The target is a Lacal_2735 family protein from Gammaproteobacteria.

Target sequence: MNHTHSGYVRIATITLLSVLSMFSFLKSNPTQKLKKQHSMLLEQAMQAQRRGDIRTYSRLTAEAEEIYTKIKNLSSE

Starting antibody Fv, numbered sequentially along each chain: VH: QVQLVQSGAEVRKPGASTKVSCKASGYTLHLPYSHWVRQAPGQGLEWMGIISRSTGNPTYAQKLQGRVTMTRDTSTSTVYMELSSLRSEDTAVYYCARENVGLRYGPGALAYWGQGTLVTVSS VL: QSVLTQPSSVSGTPGQRVTISCSGSSSNIVILGVNWYQQLPGTAPKLLIYGDNKRPSGVPDRFSGSKSGTSASLAISGLQSEDEADYYCAATILNSDYLVFGGGTKLTVL

Backbone model:
């Protein structure tokens, strides 16, 4: 993983593969990408809440609500 | 509006396994955790475990560790609970439930429940 | 054995205010909030109170919750016959995914 430093990691190659994966996801279903982002933010928020980290919980929940609003607006069109 | 629809009642013999499904209809984006809760006849609610829809990672009640398996299928919005090596004391109504999230909710606020699945274990 | 302790039963007459207690065995049982569920005979539980004292949409304001120290309380004012049900408190234990339910309280409306 990024922590080990035991080998050289080609950062540009990893970044490119990440970008190509994102474009593939976006092309196949833009609403599905937003739904995935929303779910991941909520899970991170729920884990913060369970450890009592209210500041992180509040921030992540607010970000998730922004994504949810975008999803709702797309669904109502 | 979210509805959770569970598979039908089952009768099983001791030593068998049961697998109960719980399908969400409607939009469940804000409900990343599914719980399973059972209730033996005349008894209270017993938490069995939780599964993340995002990662598929489960956490089980210690009493049931080794006998329970929870899985999910994101393409069908369905979660499953399988209980093996059944005993008569596993006779219960099995509920799926989903946590509500947002700034107003605390953890484990189970706002959405399935209708329940009676599993009877008898000879 | 439950880490959330409730009385096994309470009763009241229509129009009265009744309370149902829920005592946590330690602060990390209840510190993230206590939720309450109503279970009418033959039905699934229904979320009644979350985060100690908040009501979901559709729950009448005659249902209220509170918490002091490690003890939570559900209050039902203006008791009605349809309030006859089992009531459960529940909580998520700090730093865990583990959810615990109280033993349940049967409310009888006389």
């Amino acid at each position: 993983m990024n922590h080990t430093h035991s080998g050289y990691v080609r950062i540009a190659t990893i970044t490119l593969l990440s970008v190509l994966s994102m474009f593939s996801f976006l092309k196949s279903n833009p609403t599905q990408k937003l739904k995935k982002q929303h779910s991941m933010l909520l899970e991170q928020a729920m884990q913060a809440q369970r450890r009592g980290d209210i500041r992180t919980y509040s921030r992540l929940t607010a970000e998730a609500e922004e994504i949810y609003t975008k999803i709702k607006n797309l669904s109502s069109e | 509006q979210v509805q959770l629809v569970q598979s039908g009642a089952e009768v099983r013999k001791p030593g068998a396994s049961t697998k109960v499904s719980c399908k969400a209809s409607g939009y469940t984006l804000h409900l990343p955790y599914s719980h399973w809760v059972r209730q033996a006849p005349g008894q209270g609610l017993e938490w069995m475990g939780i599964i993340s829809r995002s990662t598929g990672n489960p956490t089980y009640a210690q009493k049931l560790q080794g006998r329970v398996t929870m899985t999910r299928d994101t393409s069908t919005s369905t979660v499953y609970m399988e209980l093996s090596s059944l005993r008569s004391e596993d006779t219960a109504v099995y509920y799926c439930a989903r946590e509500n999230v947002g700034l107003r909710y605390g953890p484990g606020a189970l706002a959405y429940w399935g209708q329940g699945t009676l599993v009877t274990v008898s000879s | 054995q439950s880490v959330l302790t409730q009385p096994s039963s309470v009763s009241g007459t229509p129009g009265q205010r009744v309370t149902i207690s829920c005592s946590g065995s330690s602060s990390n049982i209840v510190i993230l909030g206590v939720n309450w569920y109503q279970q009418l005979p033959g039905t699934a539980p229904k979320l009644l109170i979350y985060g100690d004292n908040k009501r979901p949409s559709g729950v009448p304001d005659r249902f209220s919750g509170s918490k002091s120290g490690t003890s939570a309380s559900l209050a039902i004012s203006g008791l009605q016959s349809e309030d006859e049900a089992d009531y459960y408190c529940a909580a998520t234990i700090l730093n865990s995914d583990y959810l615990v339910f109280g033993g349940g309280t049967k409310l009888t409306v006389l």

All structures and effects on binding described here are computed, not measured.

Trial 1 makes the heavy-chain swaps His30Phe/Pro32Ile. His30 only grazes target His38, Leu42 and Tyr68, while Pro32 rests on target Leu42 and Met46. The variant is predicted to bind more tightly than the starting design and becomes the parent sequence. Phe30 packs against the residues histidine grazed, and Ile32 extends its position's reach to target Ser39 and Glu43. Fuller nonpolar packing probably outweighs a lost hydrogen bond between heavy-chain Ser54 and target Glu43, though neither swap can be credited alone.

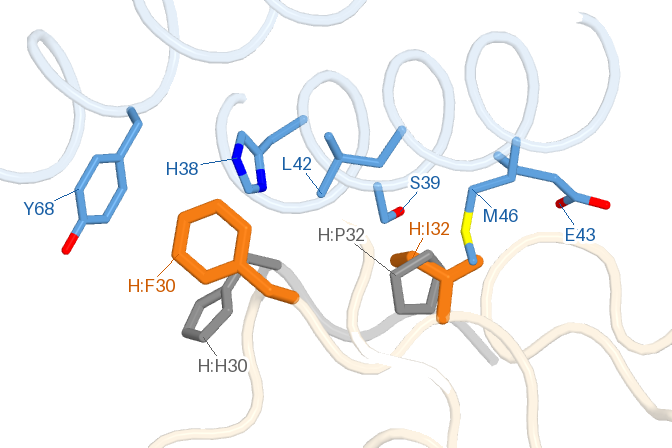
Heavy-chain His30Phe/Pro32Ile, with old side chains in gray, new ones in orange, and target residues including His38, Leu42, Met46 and Tyr68 in blue. Dashes in these pictures mark polar contacts in a single prediction; the text follows the consensus of the predictions, so the two can differ.

Trial 2 tests heavy-chain Ser54His. The serine hydrogen-bonds to target Ser39 and lies against Glu43. With this swap included, the binder is expected to outbind the parent sequence, and the change is kept. His54 preserves the hydrogen bond and packs against target Ser39 and Met40, suggesting that its ring covers more surface while remaining a polar partner.

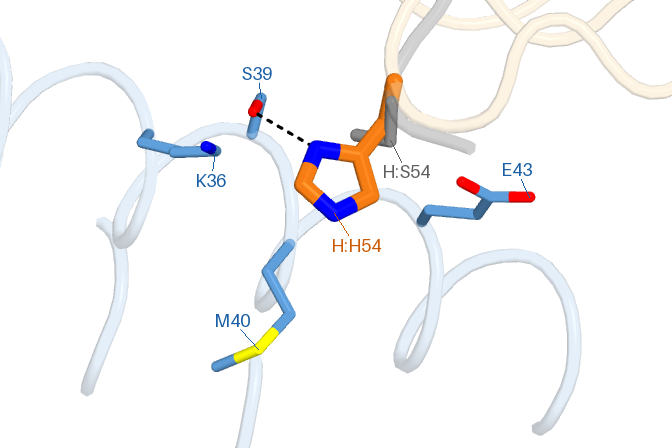
Heavy-chain Ser54His beside target Lys36, Ser39, Met40 and Glu43.

Trial 3 pairs heavy-chain Gly106Leu with light-chain Leu32Ser. Gly106 brushes target Gln49, and Leu32 leans on target Arg50. The variant's predicted affinity is far lower than that of the parent sequence. It cannot be placed reliably on the target, so its contacts are unknown. Leucine may crowd the loop, or serine may leave Arg50 poorly covered.

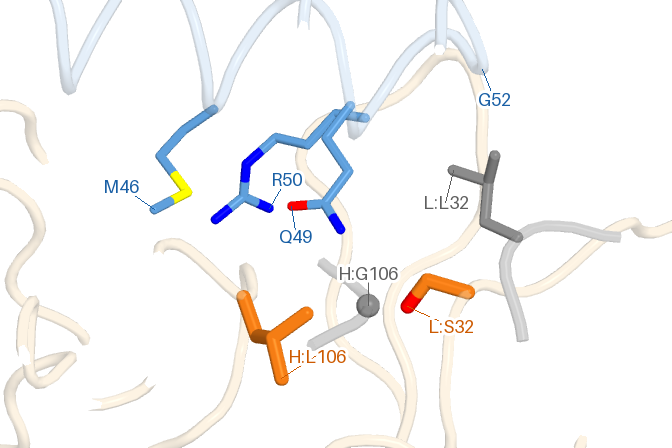
Heavy-chain Gly106Leu and light-chain Leu32Ser with target Met46, Gln49 and Arg50.

Trial 4 introduces heavy-chain Ile32Leu/Thr55Phe/Glu99Ser/Tyr105Phe. Ile32 contacts target Ser39, Leu42, Glu43 and Met46, and Thr55 grazes Glu43. Glu99 touches target Met46 and forms a salt bridge with Arg50, while Tyr105 makes a backbone hydrogen bond to target Gln49. The modelled complex is much weaker than that of the parent sequence. The binder shifts: Leu32 retains only target Leu42, Phe55 meets Arg50, Ser99 has no stable contact and Phe105 skims Tyr57. Losing both the salt bridge and helix packing is a plausible cause.

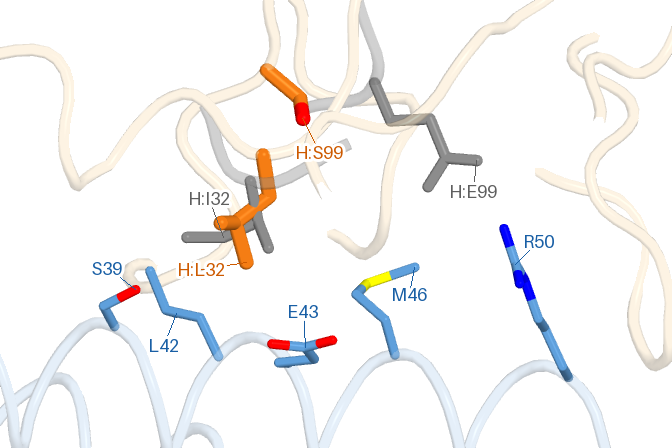
Heavy-chain Ile32Leu/Glu99Ser with target Leu42, Glu43, Met46 and Arg50.

Trial 5 combines heavy-chain Gly106Tyr with light-chain Leu94Glu. Gly106 lightly touches target Gln49, and Leu94 packs against target Arg51. With these swaps, the binder is predicted to fall far short of the parent sequence. No dependable binding geometry emerges, although glutamate could in principle pair with arginine. As in trial 3, the loop may need glycine's small size, but neither trial isolates that position.

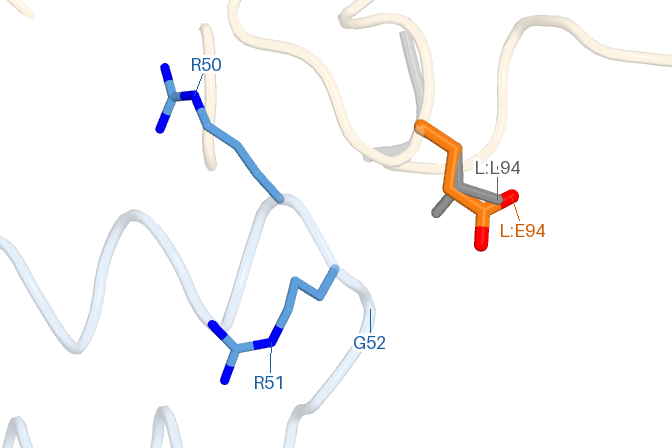
Light-chain Leu94Glu, overlaid on the parent sequence's pose, near target Arg50, Arg51 and Gly52.

Trial 6 makes heavy-chain Leu29Ile/Arg53Thr/Thr55His and light-chain Asn95Asp. Leu29 rests on target Lys35 and Tyr68, Arg53 and Thr55 graze target Ser39 and Glu43 respectively, and Asn95 shares a backbone-to-backbone hydrogen bond with target Arg50. Computed affinity is lower than for the parent sequence. Ile29 trades target Lys35 for His38, Thr53 makes no lasting contact, His55 hydrogen-bonds to target Glu43, and Asp95 keeps the backbone bond. These contacts do not clearly explain the decline.

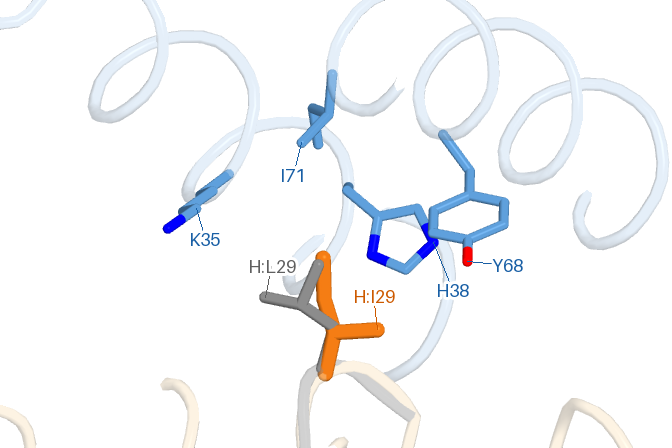
Heavy-chain Leu29Ile among target Lys35, His38, Tyr68 and Ile71.

Trial 7 tests heavy-chain Tyr33Asp/His54Tyr/Gly108His with light-chain Thr92Gly. Tyr33 hydrogen-bonds to target Glu43 and Gln47 and packs against Glu43, Met46 and Arg50. His54 engages target Ser39 and Met40, while Gly108 and Thr92 just reach target Arg50. The variant is predicted to bind far less tightly than the parent sequence, and its placement is uncertain. One likely problem is that Asp33 replaces a well-packed ring with a negative charge near target Glu43.

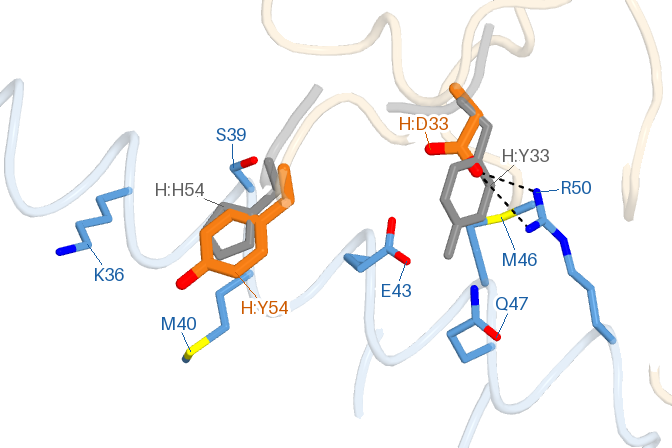
Heavy-chain Tyr33Asp/His54Tyr with target Ser39, Met40, Glu43, Met46, Gln47 and Arg50.

Trial 8 makes heavy-chain Leu103Gly, at a residue that skims target Tyr57 and Thr61. Carrying this swap, the binder is expected to underperform the parent sequence. Gly103 gains a backbone hydrogen bond to target Tyr57, but the binder moves. Heavy-chain Val101 leaves target Leu42 and Met46, and light-chain Asp97 loses its hydrogen bond to target Gln47. The gains apparently do not cover these losses.

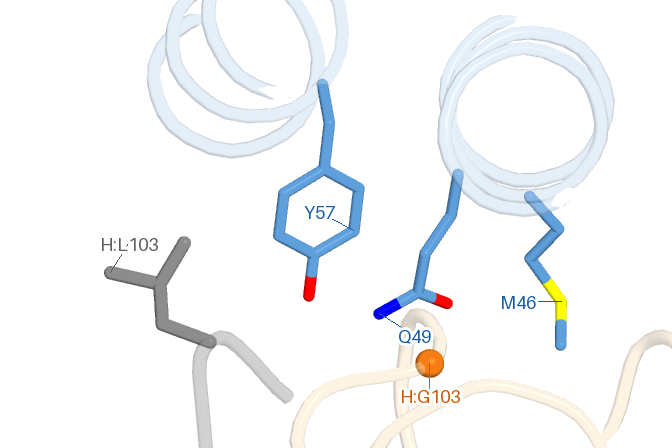
Heavy-chain Leu103Gly, with the old binder overlaid on the new pose, near target Met46, Gln49 and Tyr57.

Trial 9 joins heavy-chain Gly102Asn/Leu103Gly to light-chain Asn95Asp/Asp97Tyr. Gly102 and Asn95 make backbone hydrogen bonds to target Tyr57 and Arg50 respectively, and Leu103 skims target Tyr57 and Thr61. Asp97 hydrogen-bonds to target Gln47 and forms a salt bridge with Arg50. Predicted affinity is higher than that of the parent sequence, and all four swaps are carried forward.

Both backbone bonds survive, Asn102 adds packing against target Leu42, and Gly103 makes a backbone bond to target Gln49. Tyr97 keeps the Gln47 bond and lies against Arg50 in place of the salt bridge. Heavy-chain Val101 again loses its packing, and heavy-chain Tyr33 its bond to Gln47. Because Leu103Gly alone is unfavorable, its companions probably compensate for it or change how its loop sits.

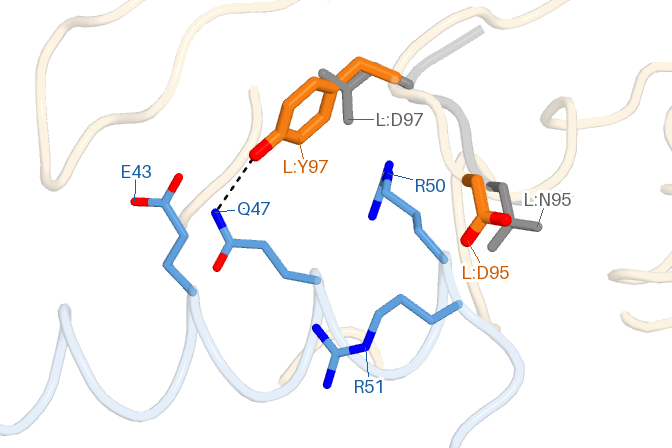
Light-chain Asn95Asp/Asp97Tyr with target Glu43, Gln47, Arg50 and Arg51.

Trial 10 tests light-chain Asp95Gly, where the backbone bonds to that of target Arg50. The complex is modelled as less tight than that of the parent sequence. The bond persists, so the contacts offer no explanation, although glycine may make the loop too flexible.

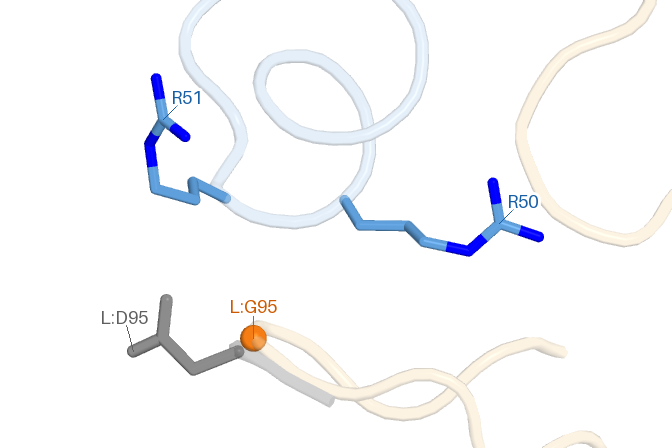
Light-chain Asp95Gly beside target Arg50 and Arg51.

Trial 11 introduces heavy-chain Tyr33Gln/His54Asn. Tyr33 hydrogen-bonds to target Glu43 and contacts Met46 and Arg50; His54 bonds to target Ser39 and also covers Lys36 and Met40. With this pair, the binder is predicted to trail the parent sequence by a wide margin. No reliable pose is found. Both replacements can form hydrogen bonds, which suggests that at least one of the rings matters for its shape.

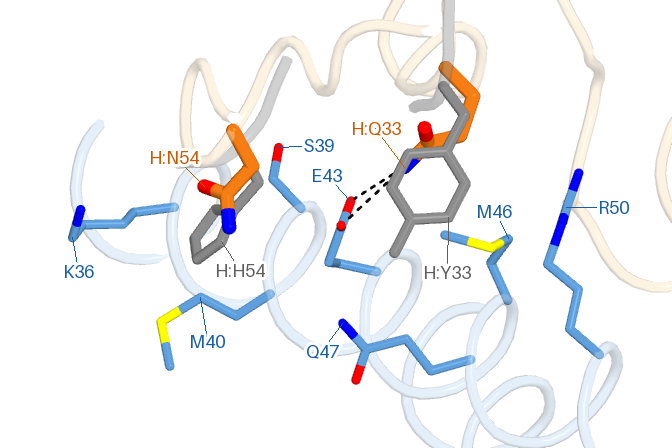
Heavy-chain Tyr33Gln/His54Asn with target Lys36, Ser39, Met40, Glu43, Met46 and Arg50.

Trial 12 makes heavy-chain Ile32Pro/Asn102Leu. Ile32 spans target Ser39, Leu42, Glu43 and Met46, while Asn102 touches target Leu42 and makes a backbone bond to Tyr57. Computed affinity is much lower than for the parent sequence. In a shifted pose, Pro32 reaches only Leu42, Leu102 has no consistent contact, and heavy-chain Leu29 leaves target Lys35, His38 and Tyr68. New packing elsewhere seems insufficient to replace this grip.

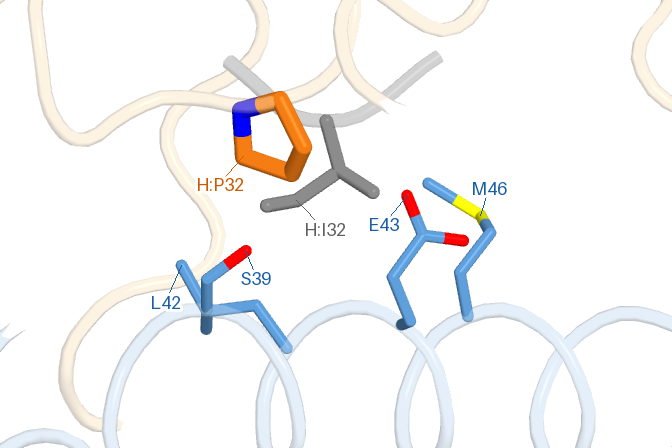
Heavy-chain Ile32Pro with target Ser39, Leu42, Glu43 and Met46.

Trial 13 pairs heavy-chain Glu99Asp with light-chain Tyr97Leu. Glu99 contacts target Met46 and pairs with the charge of Arg50; Tyr97 lies against that arginine and bonds to target Gln47. The predicted complex is far weaker than that of the parent sequence, with no trustworthy geometry. Aspartate may be too short for the salt bridge, and leucine lacks a hydrogen-bonding side chain, so either could be responsible.

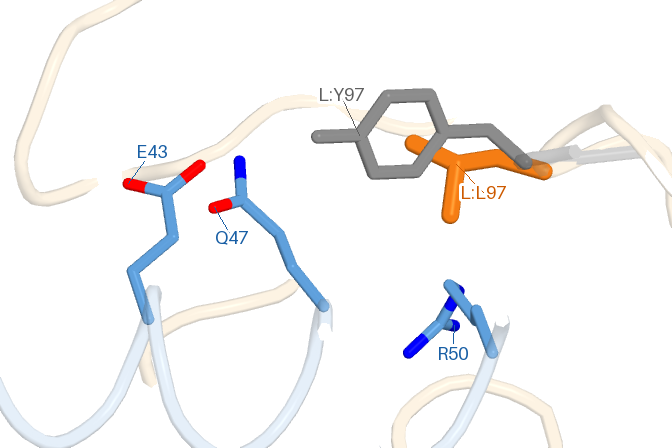
Light-chain Tyr97Leu, overlaid on the parent sequence's pose, near target Glu43, Gln47 and Arg50.

Trial 14 tests light-chain Ser96Ile, at a residue in marginal contact with target Arg50. With it, the binder is expected to underperform the parent sequence greatly. Ile96 remains marginal, but light-chain Tyr97 and heavy-chain Asn102 lose their hydrogen bonds to target Gln47 and Tyr57 respectively. The branched side chain probably acts indirectly, by disturbing the loops.

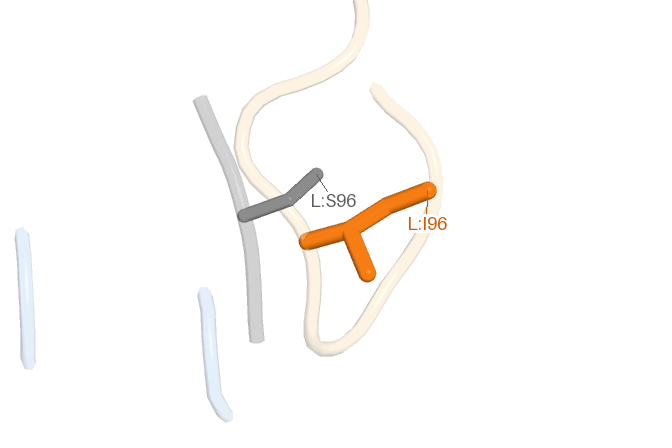
Light-chain Ser96Ile, with no target residue near enough to be drawn.

Trial 15 makes heavy-chain Ser52Lys, replacing a hydrogen-bond partner of target Glu43. Predicted affinity is far below that of the parent sequence. Lys52 packs against Glu43 without forming a salt bridge, and heavy-chain Tyr33 loses its bond to that glutamate, although heavy-chain Thr55 gains one. Lysine seems too long for the site despite its complementary charge.

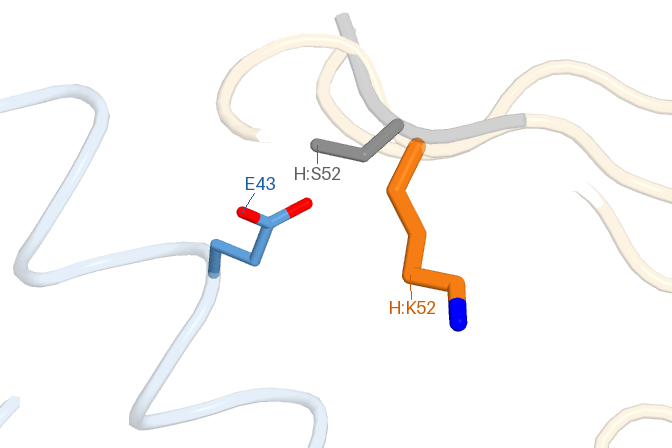
Heavy-chain Ser52Lys beside target Glu43.

The best design comes from trial 9 and is predicted to bind far more tightly than the starting antibody. It carries heavy-chain His30Phe/Pro32Ile/Ser54His/Gly102Asn/Leu103Gly and light-chain Asn95Asp/Asp97Tyr.

Final sequence: VH: QVQLVQSGAEVRKPGASTKVSCKASGYTLFLIYSHWVRQAPGQGLEWMGIISRHTGNPTYAQKLQGRVTMTRDTSTSTVYMELSSLRSEDTAVYYCARENVNGRYGPGALAYWGQGTLVTVSS VL: QSVLTQPSSVSGTPGQRVTISCSGSSSNIVILGVNWYQQLPGTAPKLLIYGDNKRPSGVPDRFSGSKSGTSASLAISGLQSEDEADYYCAATILDSYYLVFGGGTKLTVL

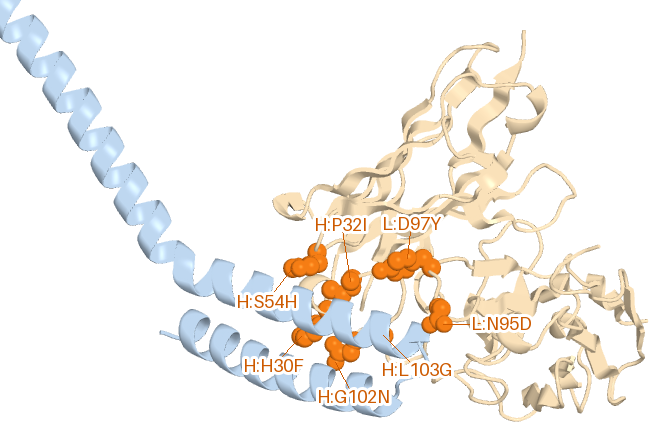
The whole final complex, with the target in pale blue, the binder in pale orange and side chains that differ from the start as orange spheres.

For this target, the predictions favor broad packing along its helices, secured by well-placed polar contacts. Nonpolar heavy-chain Leu29, Phe30 and Ile32 cover target His38, Leu42, Met46 and Tyr68. Target Glu43 is best served by hydroxyl groups from aromatic Tyr33 and small Ser52 of the heavy chain, whose His54 ring covers target Ser39 and Met40. Target Arg50 takes a salt bridge from heavy-chain Glu99, a backbone bond from light-chain Asp95, and packing from heavy-chain Tyr33 and Pro107 and light-chain Leu32 and Tyr97. Heavy-chain Asn102 and Gly103 add backbone bonds to target Tyr57 and Gln49.

Single swaps argue against lysine at heavy-chain 52, glycine at light-chain 95, isoleucine at light-chain 96, and heavy-chain Leu103Gly on its own. Less certainly, since the swaps come in groups, the predictions also disfavor enlarging heavy-chain Gly106, shortening heavy-chain Glu99, or removing the rings at heavy-chain 33 and 54 and light-chain 97.